# Fitting a nanobody to the strands and loop of a DUF3104 protein

A protein surface that mixes nonpolar side chains, charges and exposed backbone poses a chemical problem: a binder must cover the nonpolar parts without leaving polar groups cut off from both water and a partner. The target here, a DUF3104 domain-containing protein from Synechococcales, presented such a surface across its strands and an adjoining loop.

Target sequence: MQSYKADSMPTENLNQGDCVQLLDEENLFQIIGIDTEHEKCWVRQWPLLPKGSPVFEISIQQIASP

Starting nanobody: QVQLQESGGGLVQAGGSLRLSCTTSGFIDENSAISWFRQAPGEEREFVGAIVLVVDFTDYADSVEGRFTISRDNAKNTFYLQMNSLKTEDTAVYYCARGDVTKRLDYEPSDFDVWGQGTQVTVSS

Predicted starting complex, target first:
């Protein structure tokens, strides 16, 4: 299956399922979904929490470069 | 604004199954997490599971993973919690709640702005 790359943003190689670091956060977050048109995605904390790891929206700009 | 009402609670033997319903009235926008919480006597409300509408994603607490399933019937404006392999420790009042995923959520009750009245589930041994 061929993956579709995001826009020309610095994080253009983002894929669903990837674990990323957010600015000002120590934990990693897993990408659940991506909306490249509006430059946002939905993430959850990784590793998963026993009581559930909430999914919430972030701006792609919040993703730190590796 | 949106209103939520749970139904389907009752008495069931351990190992049995029960399906709860959360019927919505009013508008549910795609930026919603529809979540189930439960509260046993003398305990705080605890997260059970959620469906995040915009990404059609379900998540569950470890204690119910593999036994409980959240689903949706858009035609009936209803969310379901299918509970299988019930245990006596699942006895609680079950609530459905709505949270806004455009804000940081931590699955704490305070993160949810609309709540139903709750439905009792009692699991006998």
């Amino acid at each position: 299956m061929q993956s579709y790359k995001a826009d020309s943003m610095p994080t253009e190689n983002l894929n669903q399922g990837d674990c990323v670091q957010l600015l000002d956060e120590e934990n990693l977050f897993q990408i659940i979904g991506i909306d490249t048109e509006h430059e946002k995605c939905w993430v959850r904390q990784w590793p998963l929490l026993p009581k559930g790891s909430p999914v919430f929206e972030i701006s792609i700009q919040q993703i730190a470069s590796p | 604004q949106v209103q939520l009402q749970e139904s389907g609670g009752g008495l069931v033997q351990a190992g049995g199954s029960l399906r709860l319903s959360c019927t919505t009235s009013g508008f549910i926008d795609e930026n919603s997490a529809i979540s189930w919480f439960r509260q046993a006597p003398g305990e705080e409300r605890e997260f059970v599971g959620a469906i995040v509408l915009v990404v059609d994603f379900t998540d569950y607490a470890d204690s119910v993973e593999g036994r409980f399933t959240i689903s949706r019937d858009n035609a009936k404006n209803t969310f379901y919690l299918q509970m299988n392999s019930l245990k006596t420790e699942d006895t609680a009042v079950y609530y459905c709640a709505r949270g806004d995923v455009t804000k940081r959520l931590d699955y704490e009750p305070s993160d949810f702005d609309v709540w139903g009245q709750g439905t009792q589930v009692t699991v006998s041994s």

None of these nanobodies was made or assayed, and both their structures and their effects on binding were computed. Each variant was built from and compared with the template, meaning the best design up to that point. Residues are numbered sequentially along each chain, rather than by an antibody convention.

## CDR2 and the nonpolar patch

The binder mutation V52E, in CDR2, ranked far worse than the starting design. V52 had rested against target V55, whereas the glutamate variant could not be placed reliably on the target. A likely explanation was the cost of stripping water from a carboxylate beside a nonpolar side chain that could offer it no hydrogen bond.

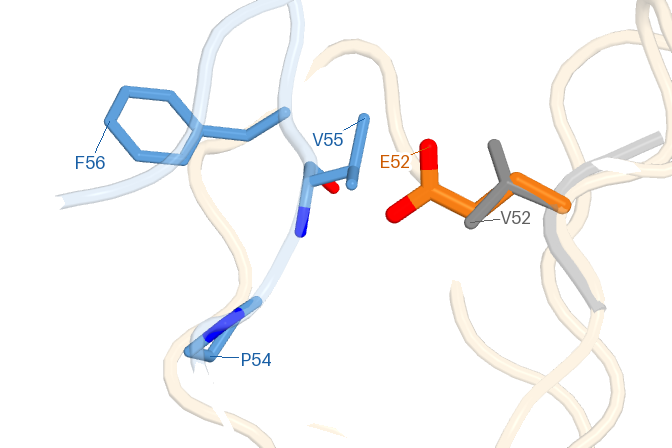
V52E is overlaid on the template's pose near target P54, V55 and F56, with the old side chain in gray, the new one in orange and target residues in blue. Here and below, any dashes link polar atoms that lie close in one sampled model; the description keeps to bonds found in a majority of the models.

## CDR3 beside the target strand

R104M, in CDR3, was also strongly disfavored by the calculation. The arginine had formed a salt bridge with target E25 while lying against target F56, and with methionine no dependable binding geometry emerged. Methionine is long and flexible but uncharged, which suggested that nonpolar contact alone could not do the work of this arginine.

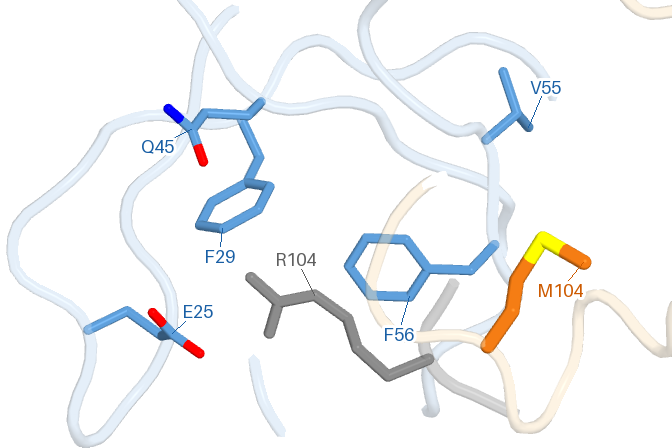
R104M is superimposed on the template's pose among target E25, F29, Q45, V55 and F56.

The neighboring mutation K103R left the ranking essentially unchanged and was not adopted. Lysine and arginine each only grazed target F56, so the exchange preserved the positive charge and added no real interaction.

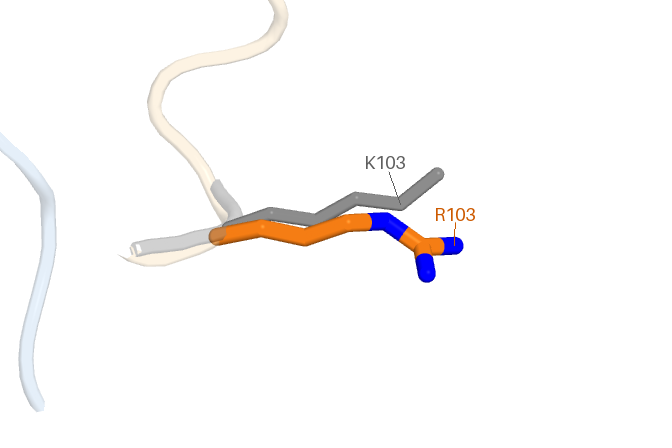
K103R is shown with no target residue near enough to be drawn.

L105G was predicted to boost binding, and this variant became the template. Leucine had made glancing contact with target P54, V55 and F56, while glycine brushed only P54. Elsewhere, binder framework residue F47 lost its packing against target G52, and binder D59 lost a hydrogen bond to the backbone of target S53. The contacts therefore did not explain the gain. Glycine can adopt backbone angles that are costly for other residues, and it may have let CDR3 settle with less strain.

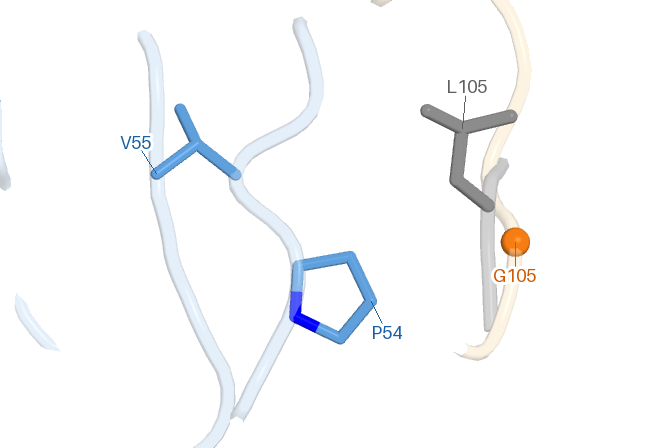
L105G is shown beside target P54 and V55.

## CDR1, CDR2 and CDR3 around target V55

A33E, in CDR1, ranked better and was carried forward with G105. Alanine had made no persistent contact with the target, and glutamate just reached target V55, too lightly to account for the result. The contrast with V52E was instructive, since both mutations put a carboxylate near the same valine. Position 33 lay at the margin of that contact, where a charge could plausibly remain in water.

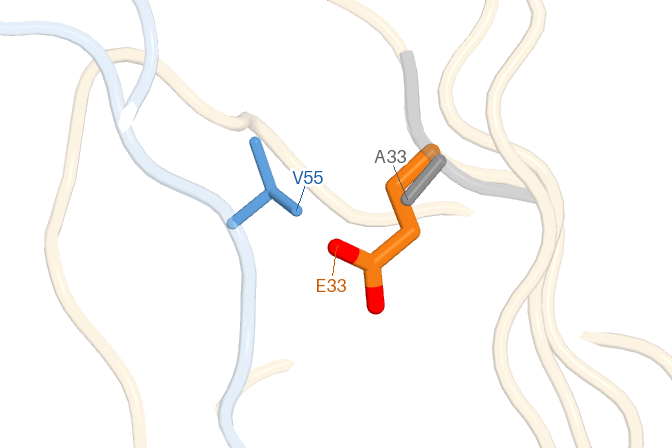
A33E is shown near target V55.

The double CDR3 mutation G99R/D106L was favored by the calculation, and both changes entered the template. Where G99 had had no lasting contact, R99 donated a hydrogen bond to the backbone of target V55. D106 had skimmed target K51 and P54, and L106 instead skimmed L49 and P54. Binder F57 also ceased to pack against target R44. Arginine is well suited to reaching a backbone carbonyl, and leucine to nonpolar neighbors, but this variant alone could not divide the credit between them.

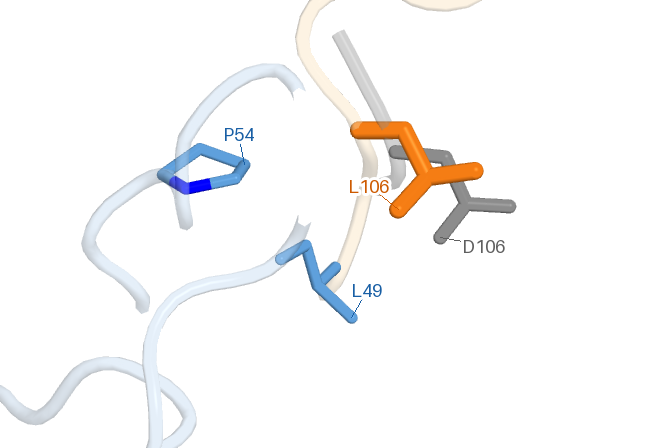
The D106L mutation is shown with target L49 and P54.

F57A, in CDR2, was predicted to diminish binding and was discarded. The phenyl ring had covered target I32 and V55, whereas alanine scarcely reached I32. A methyl group was probably too small to shield this nonpolar surface from water.

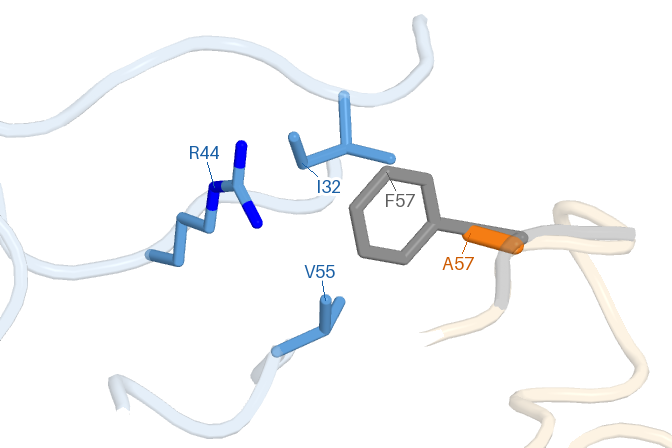
F57A is shown facing target I32, R44 and V55.

R99M ranked worse than the template. The hydrogen bond to the backbone of target V55 disappeared, leaving only a faint contact between methionine and target P54. Because binder L106 was held constant, this variant showed that the residue at position 99 mattered in its own right. The simplest inference was that a long side chain was most useful there when it ended in a hydrogen bond donor.

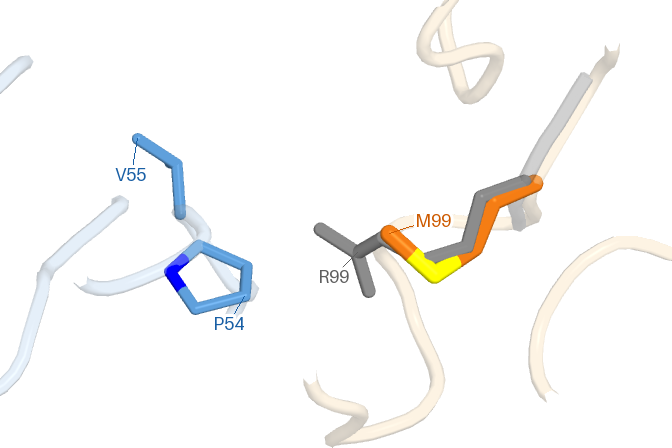
R99M is shown next to target P54 and V55.

## The lysine on the target loop

The CDR3 mutation E108Q made no appreciable difference to the ranking, and the template kept its glutamate. E108 had formed a salt bridge with target K51, while glutamine found no stable partner on the target. Such a result is chemically reasonable, because the attraction within an ion pair can be largely offset by the cost of taking both charges partly out of water. A salt bridge in a model need not be an important one.

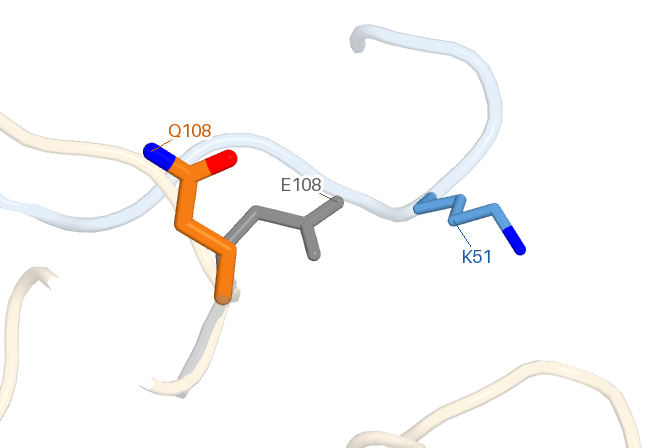
E108Q is shown opposite target K51.

## The face and edge of the target strands

The calculation strongly disfavored F57I/V101T. Binder I57 still packed against target I32 but lost the contact that phenylalanine had made with target V55. Binder T101 preserved the main-chain hydrogen bond between V101 and target E57. Farther along CDR3, R104 lost a hydrogen bond to target Q45 that was present in the template. Poorer nonpolar coverage would agree with the F57A result, and the threonine hydroxyl may have added a cost of its own, but neither mutation was examined alone.

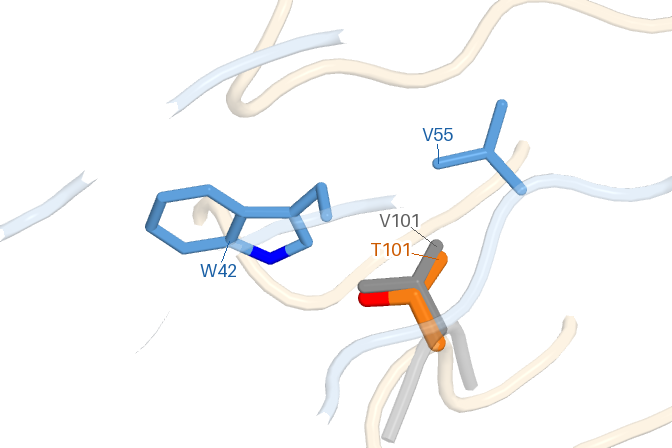
The V101T mutation is shown near target W42 and V55.

V101I ranked about level with the template and was not retained. The hydrogen bond to target E57 persisted. Since it joined backbone to backbone, it did not directly involve the side chain, and the added carbon of isoleucine apparently neither helped nor interfered.

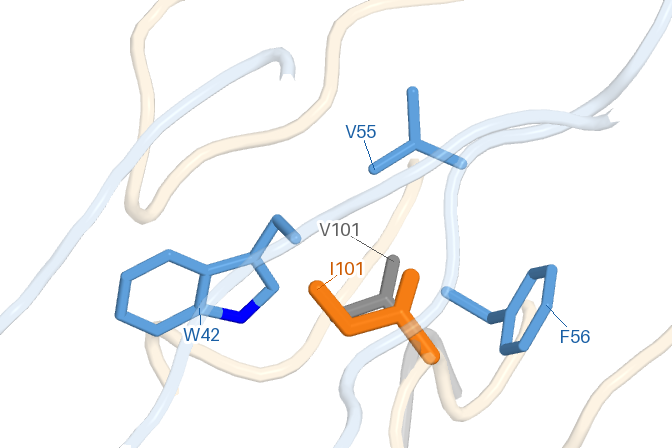
V101I is shown with target W42, V55 and F56.

## CDR3 across the loop and strands

L106F was predicted to have little effect on binding, so leucine stayed. L106 had only brushed target L49 and P54, whereas the larger ring packed against L49. That closer fit brought no evident advantage, suggesting that this position tolerated extra bulk without needing it.

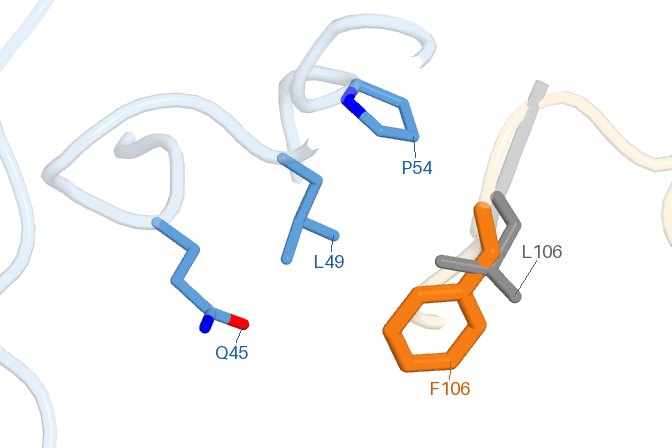
L106F is shown among target Q45, L49 and P54.

One residue farther on, Y107L was disfavored by the calculation. Tyrosine had lain along target G52, S53 and P54, and leucine kept the contacts with G52 and P54 but missed S53. A flat ring can cover a run of small residues and peptide bonds more continuously than a branched aliphatic group, which may explain the preference.

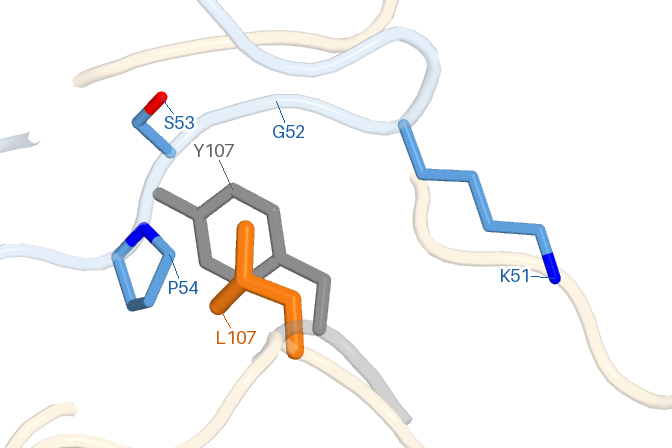
Y107L is shown along target K51, G52, S53 and P54.

R104L was predicted to diminish binding greatly. In this template, R104 paired with target E25, hydrogen bonded to target Q45 and packed against target F29 and F56. Leucine retained only the contact with F56, and binder R99 also lost its bond to the backbone of target V55.

Some earlier interactions returned: binder F47 and F57 packed against target G52 and R44, respectively, and binder D59 bonded to the backbone of target S53. They did not make up the loss. Taken with R104M, the result implied that this site called for a side chain able both to lie against aromatic rings and to satisfy the polar groups beside them.

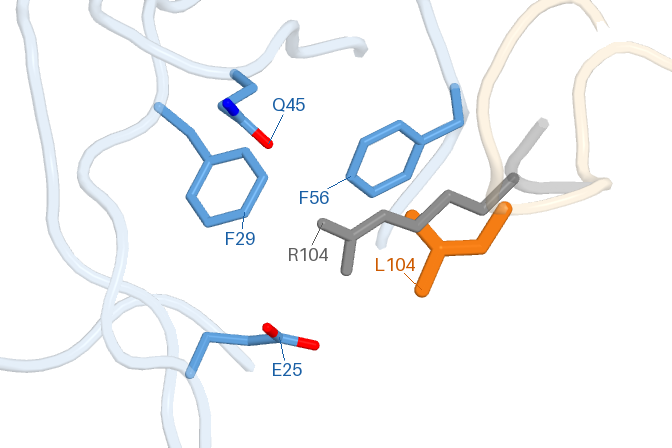
R104L is shown amid target E25, F29, Q45 and F56.

G105L/L106F ranked worse and was set aside. Like glycine, the restored L105 only grazed target P54, while F106 again packed against target L49. Since L106F alone had been neutral, the decline pointed to position 105, in agreement with the earlier gain from L105G. The contacts again offered no reason, leaving an effect on loop conformation as a plausible one.

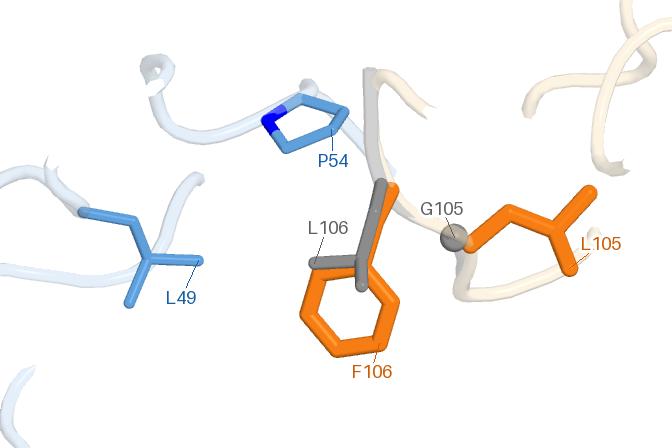
G105L and L106F are shown beside target L49 and P54.

The calculation was essentially indifferent to V101L/L106F, and the template was kept. Binder L101 maintained the backbone bond to target E57, and F106 rested on target L49. In addition, binder N31 gained hydrogen bonds to target W42 and E57, and binder F57 regained its packing against target R44. A busier interface thus did not guarantee a better rank, perhaps because the new hydrogen bonds merely replaced bonds to water.

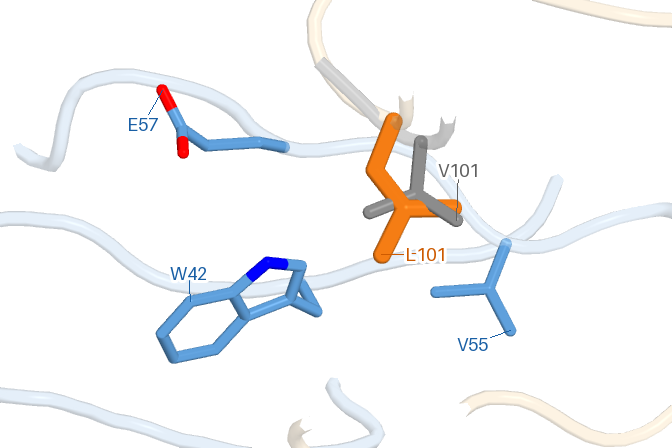
The V101L mutation is shown with target W42, V55 and E57.

R104H/G105T was predicted to diminish binding. Histidine preserved the packing against target F29 and F56, but lacked the salt bridge to target E25 and the hydrogen bond to target Q45. T105 touched target P54 as lightly as glycine had, and binder V55 lost its contact with target I32. The shorter, mostly neutral histidine seemed to fill only part of the role of arginine. However, the variant also gave up the previously favored G105, so the decline could not be assigned to either mutation alone.

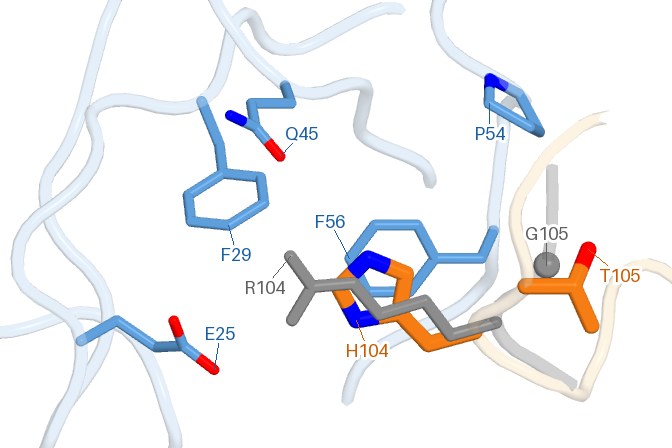
R104H and G105T are shown with target E25, F29, Q45, P54 and F56.

## The interface as a whole

The best design carried A33E/G99R/L105G/D106L. It ranked far better than the starting nanobody, and its interface was predicted with confidence.

Final nanobody: QVQLQESGGGLVQAGGSLRLSCTTSGFIDENSEISWFRQAPGEEREFVGAIVLVVDFTDYADSVEGRFTISRDNAKNTFYLQMNSLKTEDTAVYYCARRDVTKRGLYEPSDFDVWGQGTQVTVSS

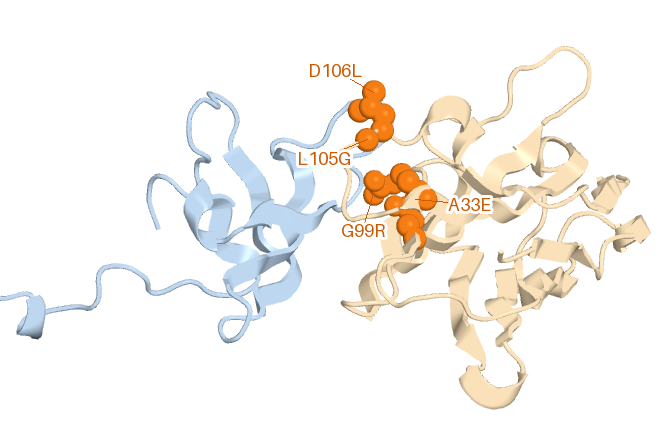
The whole final complex is shown with the target in pale blue, the binder in pale orange and the side chains that differ from the start as orange spheres.

In CDR2, the predictions favored nonpolar coverage of the target's strands, with valine at binder position 52 against target V55 and a large aromatic side chain at 57 spanning target I32 and V55. Binder V54 and V55 covered target W42, and binder D59 paired with target R44, although these positions were never varied.

In CDR3, the predictions most clearly favored arginine at 104, where it engaged target E25, Q45, F29 and F56 together. They also favored arginine at 99 as a donor to the backbone of target V55, tyrosine at 107 along the target loop, and glycine at 105. Glutamate was preferred to alanine at CDR1 position 33, for reasons the contacts left open.

Other binder positions allowed more freedom. Position 101 bonded through its backbone and accepted valine, isoleucine or, alongside L106F, leucine. Position 103 accepted lysine or arginine, 106 leucine or phenylalanine, and 108 glutamate or glutamine. The changes to avoid, as far as the predictions went, were a carboxylate at 52, smaller aliphatic groups in place of the rings at 57 and 107, a bulky residue at 105, and a nonpolar substitute for the arginine at either 99 or 104.